Reshaping an antibody against the regulator Idr1

Idr1 is a transcription regulator of the SirR/DtxR family. The sequence used here may cover just one domain: MSGGDLSETAGRYLSAILLVSAREDRPAKTGEVADRLDVDPATVTERVNDFAERGLVDYERYEGATLTGDGETVTRELMWKRCLVENFTSDDLDLDGVDSDAIGGVLSDDAARALKRHIDHPCTGRCSAPDADFAECCSDYQVSR

The site is a mostly helical surface where charged side chains surround a small hydrophobic patch. The binder is an antibody Fv, which starts as: VH: QVQLVQSGGGVVQPGRSLKLSCLASGYDISDYFMNWVKQRPGRGLEWIGRIFPGIDLKHYNQDFKDRFTISRDKSKNTLYLQMNSLRPEDTAVYYCARLLRNAFADWGQGTLVTVSS VL: DIQMTQSPSTLSASVGDRVTITCKASENVGKYLSWYQQKPGKAPKLLIYGASKLETGVPSRFSGSGSGTDFTLTISSLQPDDFATYYCGQNKSIPYTFGQGTKVEVK

Backbone model:
């Protein structure tokens, strides 16, 4: 729940809000986010209120959650880092079941750039999902955790 | 109790450099946009730039991008502003501020920088 | 860049007066508008966020209204502690920008 813990899981919640709200063309409802992440709705509500306090999310109880401009900037950076980790562990290390959101969430920009230099990952910065072709950046966002 | 305690100011000659510090307590800077704001004597407020320290994500006002650099030390919970090639127009009070609820809710006490010969 | 224009630049008022300060944005900033109070030698203090929401610890005589491009800060009954300079600021888009300030001084 604290700042450090939030960084480790923030990408998971923020990307879910981005993807659901973009797909539905409306604010994401906390139940929809909870279903996507397989977590309690109460946990989503707690996280969404915390993100709103930090200025990353606009949340209205009757309307749902959307990312602010600042929130989208942070979220797309975290999604890029998650994609780097997922591609490296899957393609280079042949590993399954790695929590790429948690690992990506703690990567510094310097560490992410260093990792990028060692793998054949097409993106060099912020992830553009869902508005961009993920073939070059993030291969499978709708099934990842 | 949230506090932002600033240091590093002073009087310097034109062309010199100065590094300002902003020590945060009561929260972890890693999870918030932290900002620098300039205020010239008798003038309004001017945003310099921001950093999201946990992922080292930085953005700058174009007016400052060439000479000013924002950095942080997460282990010390400290934000920095490196100011290079200082000019008399850089004479100002410099504030660090935390963004909460899309507003500058927490401010440091300010650091005076004076650039004169 | 989004330009923020405050009116008036200076305002003379007496204790008990209703004070109104306006802020106009050059582009739609939605509700991402805040008001700050600053006294000489002190850091700015957040009064209103989200255009109309009162920051914790700020007296209820302060209120904010507006959305989009036109915003108003109102002090319903000016108190001695309220003589200060007031700024609006937008946090919709970087670069974040502020109005030029409104000095409220004793009449």
């Amino acid at each position: 729940m604290s700042g450090g813990d939030l960084s480790e899981t923030a990408g998971r919640y923020l990307s879910a809000i981005l993807l659901v709200s973009a797909r539905e063309d409306r604010p994401a409802k906390t139940g929809e986010v909870a279903d996507r992440l397989d977590v309690d709705p109460a946990t989503v509500t707690e996280r969404v209120n915390d993100f709103a306090e930090r200025g990353l999310v606009d949340y209205e109880r009757y309307e749902g959650a959307t990312l602010t401009g600042d929130g989208e900037t942070v979220t797309r950076e975290l999604m890029w880092k998650r994609c780097l980790v997922e591609n490296f562990t899957s393609d280079d290390l042949d590993l399954d079941g790695v929590d790429s959101d948690a690992i990506g969430g703690v990567l510094s920009d310097d560490a992410a750039r260093a990792l990028k230099r060692h793998i054949d990952h097409p993106c060099t910065g912020r992830c553009s999902a869902p508005d961009a072709d993920f073939a070059e950046c993030c291969s499978d966002y709708q099934v990842s955790r | 109790q949230v506090q932002l305690v600033q240091s590093g100011g002073g009087v310097v000659q034109p062309g010199r450099s100065l590094k300002l510090s902003c020590l945060a307590s009561g929260y972890d800077i890693s999870d918030y946009f932290m900002n620098w704001v300039k205020q010239r004597p008798g003038r309004g407020l001017e945003w310099i730039g921001r950093i999201f320290p946990g992922i080292d994500l930085k953005h700058y006002n174009q007016d400052f991008k060439d000479r000013f650099t924002i950095s942080r030390d997460k282990s010390k919970n400290t934000l920095y502003l490196q100011m290079n090639s200082l000019r008399p127009e850089d004479t100002a009070v410099y504030y660090c501020a935390r963004l909460l609820r899309n507003a500058f809710a927490d401010w440091g006490q300010g650091t005076l920088v004076t650039v004169s010969s | 860049d989004i330009q923020m224009t405050q009116s008036p630049s200076t305002l003379s008022a007496s204790v008990g007066d209703r004070v109104t300060i306006t802020c106009k944005a050059s582009e739609n900033v939605g509700k991402y508008l805040s008001w700050y109070q600053q006294k000489p030698g002190k850091a700015p203090k957040l009064l209103i966020y989200g255009a109309s929401k009162l920051e914790t610890g700020v007296p209820s005589r302060f209120s904010g209204s507006g959305s989009g491009t036109d915003f108003t800060l109102t002090i319903s009954s000016l108190q001695p502690d309220d003589f200060a300079t007031y700024y609006c600021g937008q946090n919709k888009s970087i670069p974040y920008t502020f109005g030029q300030g409104t000095k409220v001084e004793v009449k």

Numbering runs sequentially along each chain, without a standard antibody scheme. Every structure and outcome here is a computer prediction, and none comes from an assay.

On the target, E53, R54 and the G55 loop lead into a strand carrying D58, and a nearby helix presents D70, T73, V74, E77 and L78. Each step modifies the current lead, initially the starting antibody, and is compared with it.

Step 1 combines heavy-chain F33→L, L57→P and H59→R. F33 rests against the target's D70 and V74, L57 against T73 and V74, and H59 only grazes T73. The variant is predicted to bind far worse, and no reliable pose emerges. Disturbing two residues that cover V74 could be responsible, as could proline's constraint on the loop, but the three substitutions cannot be separated.

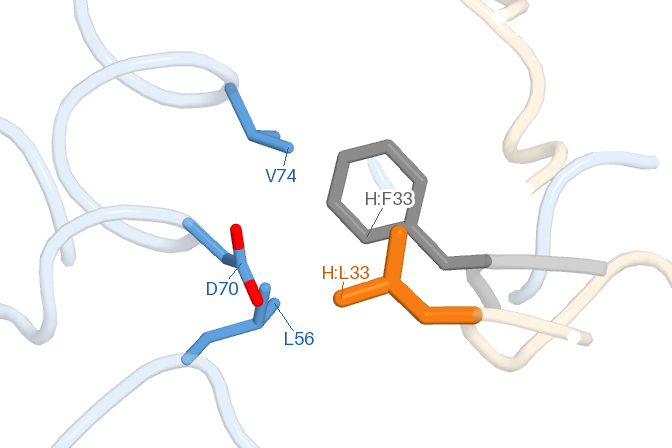
Heavy-chain F33→L near L56, D70 and V74, with the old side chain gray, the new one orange and target residues blue. Only one of the repeated predictions is pictured each time, with dashes for its possible hydrogen bonds; the description keeps to bonds found in a majority of the models.

Step 2 makes heavy-chain D31→L, F52→Y and L99→V. D31 forms a salt bridge with the target's R54, hydrogen-bonds to S7 and touches G3. F52 lies against V74, and L99 brushes R54 and D70.

The predicted effect is positive, and this becomes the current lead. L31 gives up the salt bridge but packs against D5 and R54, with a backbone hydrogen bond to R54. Y52 keeps V74 and adds its own hydrogen bond to R54, while V99 stays peripheral. Tyrosine plausibly suits a spot where a hydrophobic surface adjoins a polar partner, though the gain belongs to all three substitutions together.

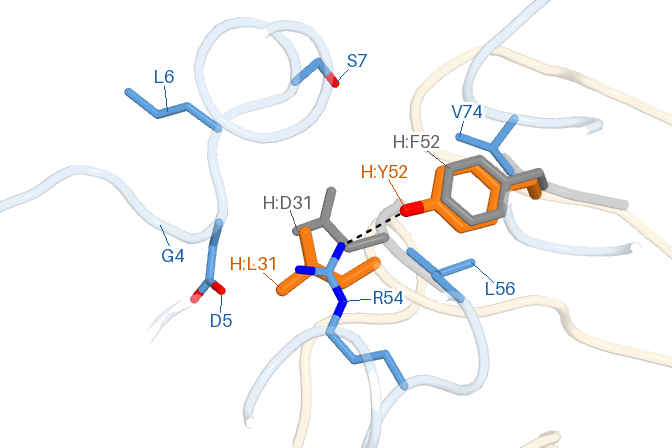
Heavy-chain D31→L and F52→Y with target residues including D5, S7, R54 and V74.

Step 3 tries heavy-chain Y52→W, replacing the ring that bridges the target's R54 and V74. Predicted binding is far worse, with no dependable placement of the antibody. Tryptophan lacks the hydroxyl, but so did the original phenylalanine, so the larger ring's shape is the likelier problem.

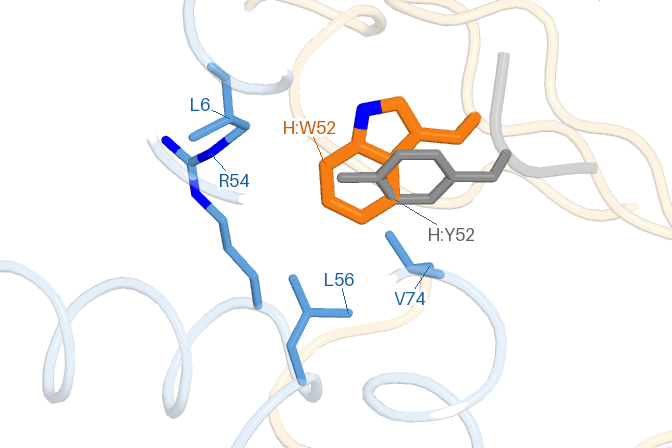
Heavy-chain Y52→W beside the target's L6, R54, L56 and V74.

In step 4, heavy-chain N102→L replaces an asparagine that sits against the target's G55 and hydrogen-bonds to its backbone. The predicted effect is negative. Leucine touches G55 and reaches T68, but its side chain cannot hydrogen-bond. Exposed backbone at a glycine seems better served by a small polar partner than by extra hydrophobic contact.

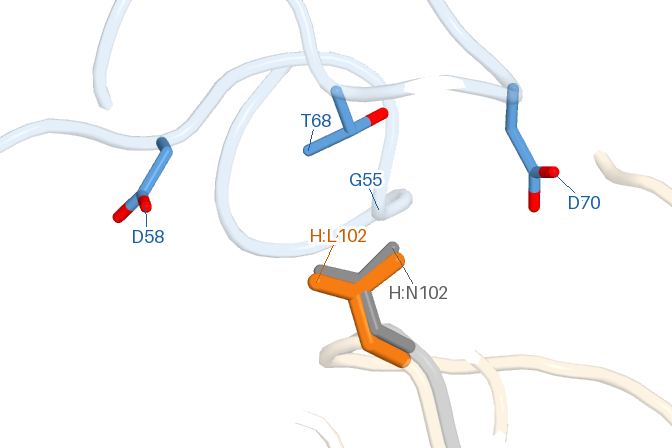
Heavy-chain N102→L near the target's G55, D58, T68 and D70.

Step 5 is heavy-chain I55→F. In the current lead, the isoleucine nestles against the target's E77 and L78, and it has a backbone hydrogen bond to K81. This version is predicted to bind worse. Phenylalanine keeps L78 and reaches S7 but loses E77 and K81, while heavy-chain L31 picks up L6. The ring may be too long to sit along the helix as isoleucine does.

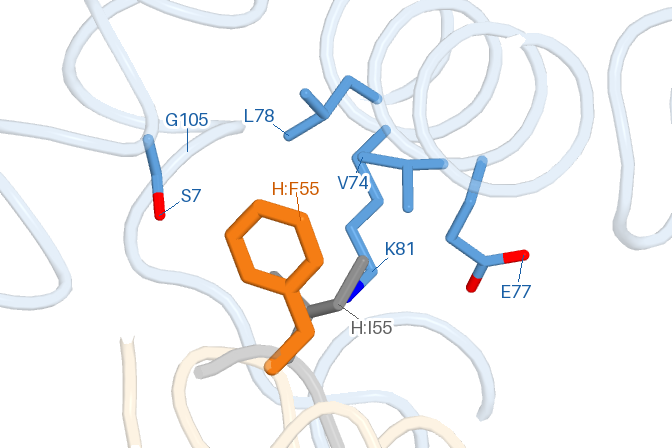
Heavy-chain I55→F among the target's S7, E77, L78 and K81.

Step 6 turns to light-chain K31→V, Y32→W and Y96→H. K31 has no persistent contact in the current lead, Y32 hydrogen-bonds to the target's D58 and packs against D58 and T68, and Y96 hydrogen-bonds to D70. The predicted effect is roughly neutral, so the lead stays. W32 retains only the packing on D58, and neither V31 nor H96 holds a contact. Both hydrogen bonds vanish at little apparent cost, suggesting that the light chain plays a supporting role.

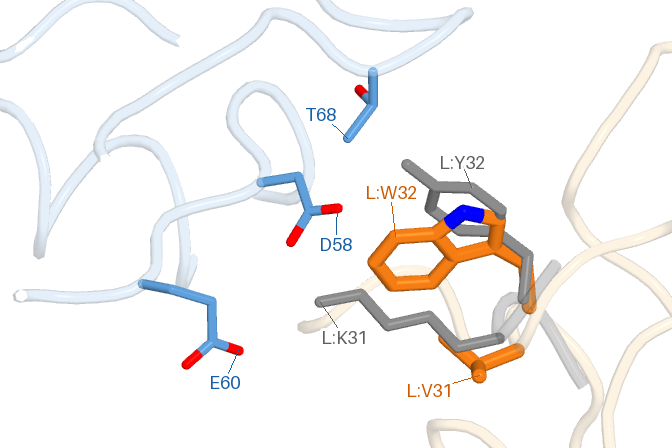
Light-chain Y32→W and K31→V near the target's D58, E60 and T68.

Heavy-chain R101→W is step 7. The arginine engages the target's E53 through packing, a salt bridge and a hydrogen bond between backbones. Predicted binding is about the same, and R101 is kept. Tryptophan preserves the backbone bond and packs against both A52 and E53. Either the added surface offsets the lost charge pair, or that pair contributes little.

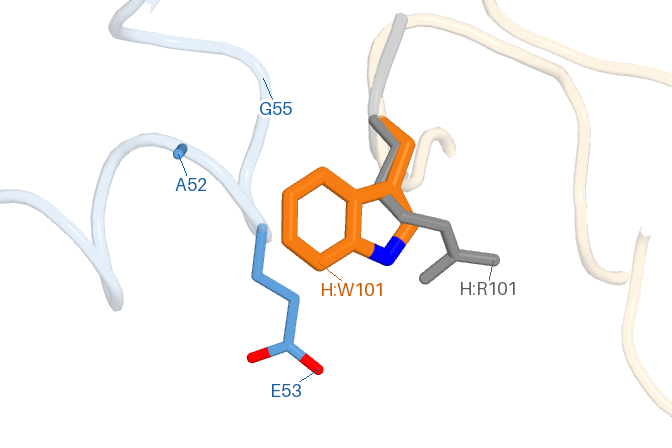
Heavy-chain R101→W beside the target's A52, E53 and G55.

Step 8 makes heavy-chain L57→T, where leucine covers the target's T73 and V74. The antibody is predicted to bind worse. Threonine leaves both residues and merely skims E77 and K81. Elsewhere in the heavy chain, I55 loses E77, while L31 gains L6 and D56 gains S108. A shorter, more polar side chain probably cannot cover this patch, and the new contacts do not appear to compensate.

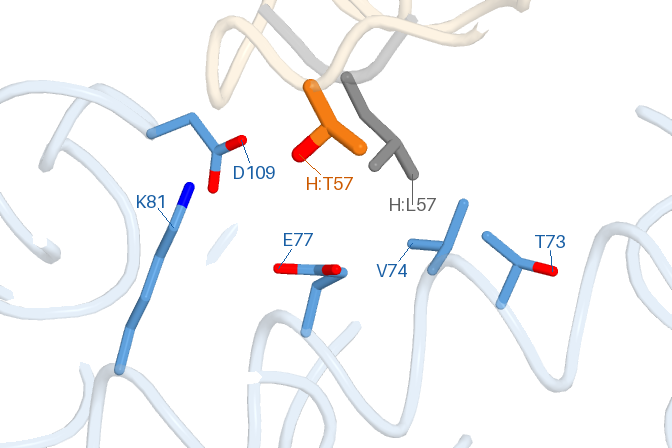
Heavy-chain L57→T with the target's T73, V74, E77 and K81.

Step 9 groups heavy-chain Y32→F, L100→Y and N102→H. Y32 leans on the target's R54, L100 hardly reaches E53, and N102 bonds to the G55 backbone. Together, their predicted effect is negative. F32 still meets R54, Y100 packs against E53, and heavy-chain L31 gains L6. H102 touches G55 and T68 without the hydrogen bond, just as leucine did. That shared loss is a reasonable suspect, although the other substitutions may contribute.

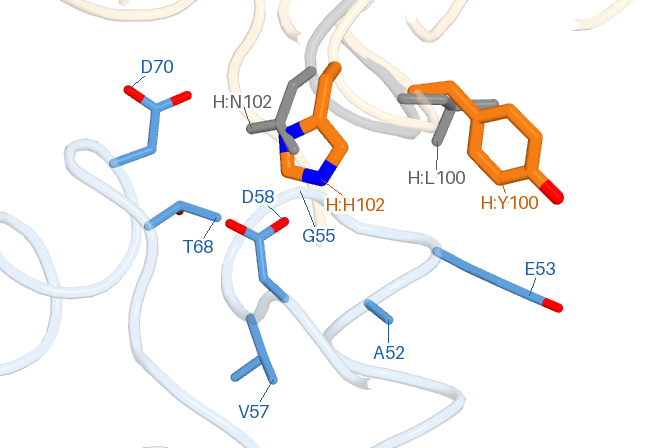
Heavy-chain N102→H and L100→Y near the target's E53, G55 and T68.

Step 10 tests light-chain Y96→W, at the tyrosine that hydrogen-bonds to the target's D70. Predicted binding is essentially unchanged, and the tyrosine stays. Tryptophan rests against D70 without the bond, which supports the inference from step 6 that this bond is dispensable.

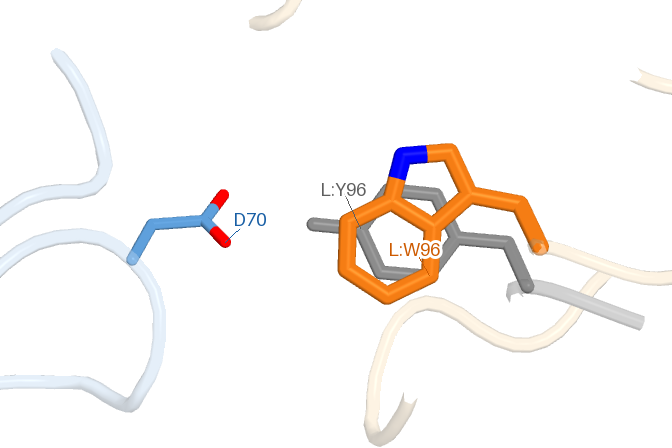
Light-chain Y96→W next to the target's D70.

Step 11 brings heavy-chain L31→D, R50→T and Y52→G. L31 contacts the target's D5 and R54, R50 forms a salt bridge with D70, and Y52 spans R54 and V74. The predicted effect is strongly negative, leaving no trustworthy pose. The starting antibody docked with D31, so suspicion falls more on the lost salt bridge and the missing ring, without singling out either.

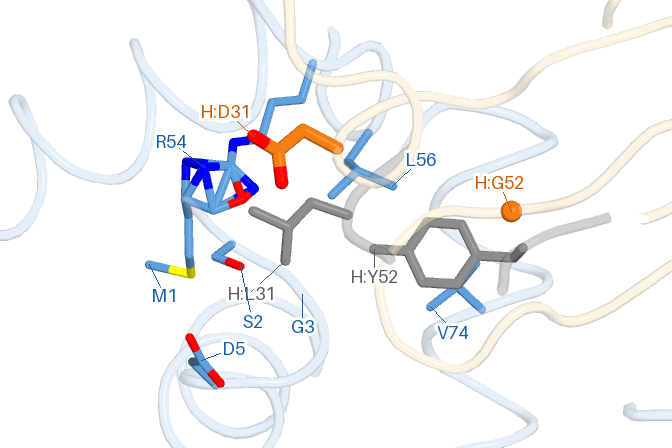
Heavy-chain L31→D and Y52→G with target residues including D5, R54 and V74.

Step 12 combines heavy-chain Y52→N, L100→I and N102→H. The outgoing tyrosine contacts the target's R54 and V74, the leucine grazes E53, and the asparagine bonds to G55. This design is predicted to bind far worse and finds no convincing pose. H102 still allowed one in step 9, which points tentatively to position 52, where asparagine offers hydrogen bonding but little surface for V74.

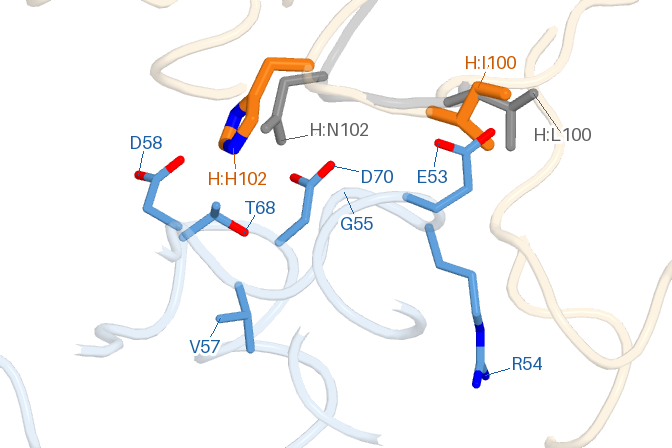
Heavy-chain N102→H and L100→I, overlaid on the current lead's pose, near the target's E53, G55 and T68.

In step 13, heavy-chain I55→P replaces the residue that meets the target's E77, L78 and K81. The predicted effect is sharply negative, and the complex cannot be modelled with confidence. Proline offers less reach and restricts the backbone, so it may distort the CDR-H2 loop that also carries Y52 and L57.

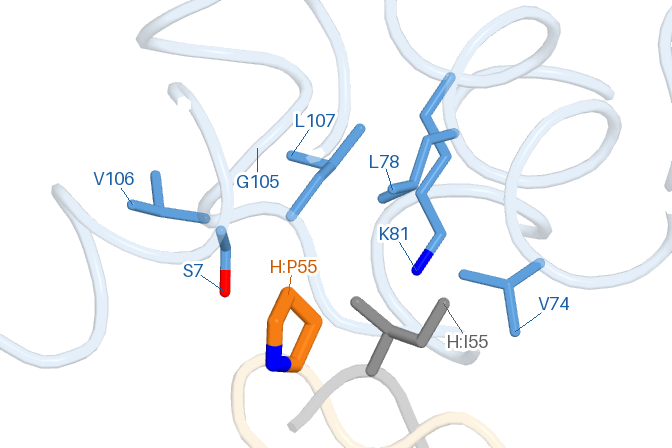
Heavy-chain I55→P near the target's V74, L78, K81 and G105.

Step 14 makes heavy-chain Y52→K, again at the contact with the target's R54 and V74. With lysine, the antibody is predicted to bind far worse and has no well-defined pose. A positive charge beside R54 is probably unwelcome, and a flexible chain is a poor substitute for a flat ring. Only phenylalanine and tyrosine have given a credible complex here.

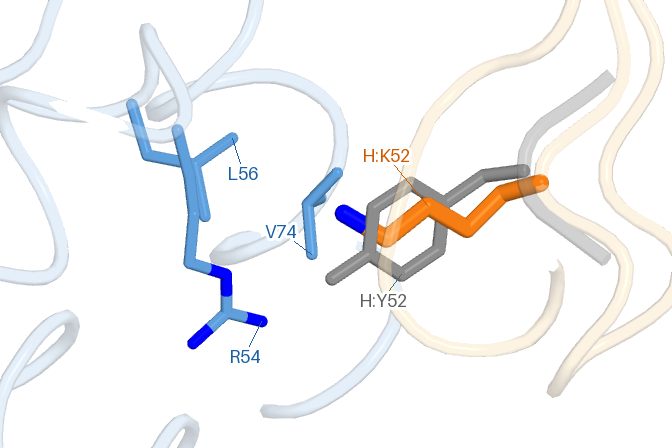
Heavy-chain Y52→K, overlaid on the current lead's pose, with the target's R54, L56 and V74.

Step 15 is heavy-chain L100→A, at a residue in only glancing contact with the target's E53. The variant is predicted to bind better and becomes the current lead. Alanine likewise just brushes E53, so the contacts do not explain the gain. Less bulk might help the CDR-H3 loop settle, but that is conjecture.

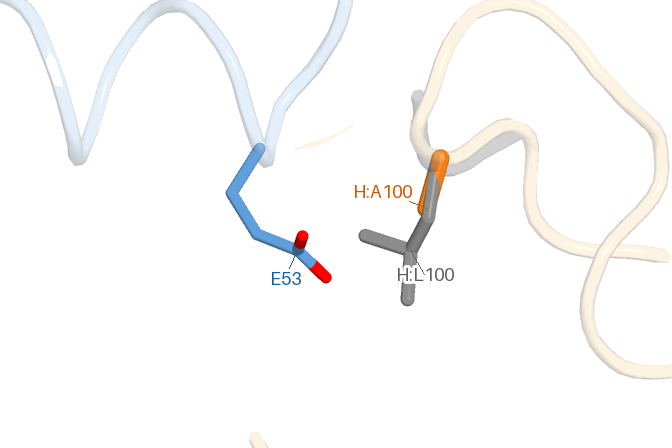
Heavy-chain L100→A beside the target's E53.

Step 16 tries heavy-chain M34→Q, where methionine makes no lasting contact with the target. The predicted effect is neutral, and the substitution is not kept. Glutamine also stays clear of the target, and a new contact between heavy-chain D56 and the target's S108 brings no evident benefit.

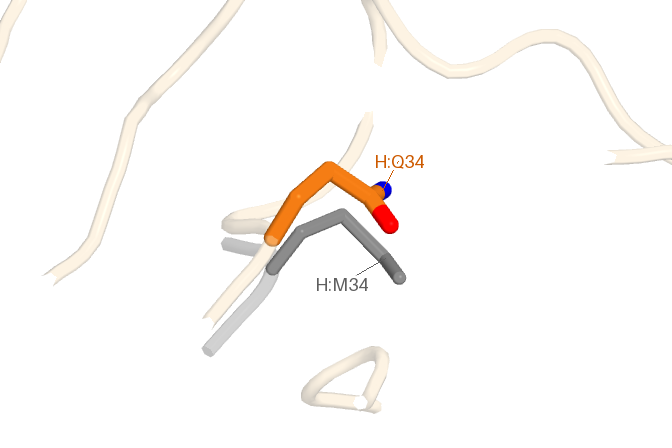
Heavy-chain M34→Q, with no target residue close enough to draw.

Step 17 joins heavy-chain M34→Q and K58→I with light-chain I94→V. None of the original residues holds a steady contact with the target. The variant is predicted to bind about as well as the current lead, which remains in place. The replacements make no stable contacts either, which probably explains the indifference.

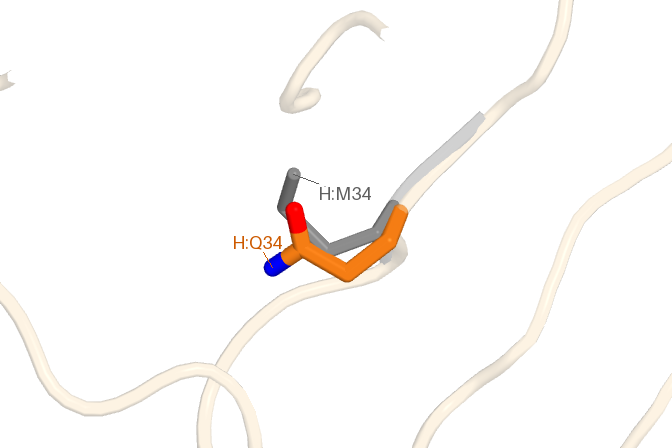
Heavy-chain M34→Q as part of step 17, with no target residue near enough to show.

The best design overall comes from step 15 and carries heavy-chain D31→L, F52→Y, L99→V and L100→A. It is predicted to bind far better than the starting antibody, with moderate confidence in the modelled interface: VH: QVQLVQSGGGVVQPGRSLKLSCLASGYDISLYFMNWVKQRPGRGLEWIGRIYPGIDLKHYNQDFKDRFTISRDKSKNTLYLQMNSLRPEDTAVYYCARVARNAFADWGQGTLVTVSS VL: DIQMTQSPSTLSASVGDRVTITCKASENVGKYLSWYQQKPGKAPKLLIYGASKLETGVPSRFSGSGSGTDFTLTISSLQPDDFATYYCGQNKSIPYTFGQGTKVEVK

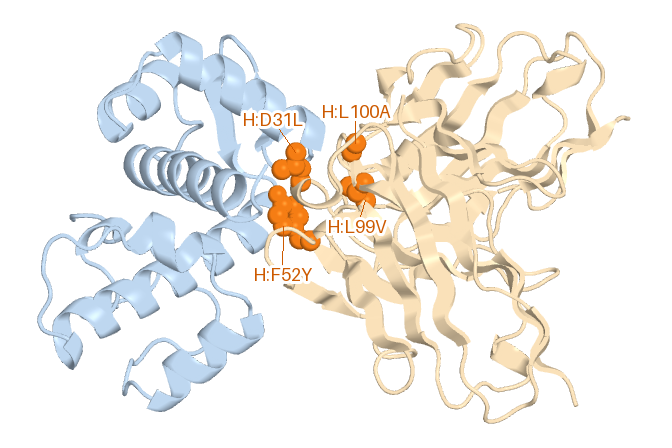
The whole final complex, with the target pale blue, the binder pale orange and side chains that differ from the start as orange spheres.

The predictions favor a binder whose heavy chain covers the target's V74 patch while holding R54. Position 52 does both, and suits a single aromatic ring, with tyrosine in the best design. Around it, the predictions prefer the aliphatic I55 against E77 and L78, and L57 against T73, V74 and E77. F33 on D70 and V74, R50 paired with D70, and L31 against L6 and R54 add to this core, though none was changed alone.

In CDR-H3, the predictions favor asparagine at 102 for the target's G55 backbone and a small side chain at 100. Position 101 accepts arginine or tryptophan, both of which keep the backbone bond to E53. The light-chain contacts with the target's D58 and D70 look more forgiving.

The heavy-chain changes to avoid, as modelled, are tryptophan, lysine and probably small residues at 52, phenylalanine or proline at 55, a short polar side chain at 57, and trading the hydrogen bond at 102 for bulk.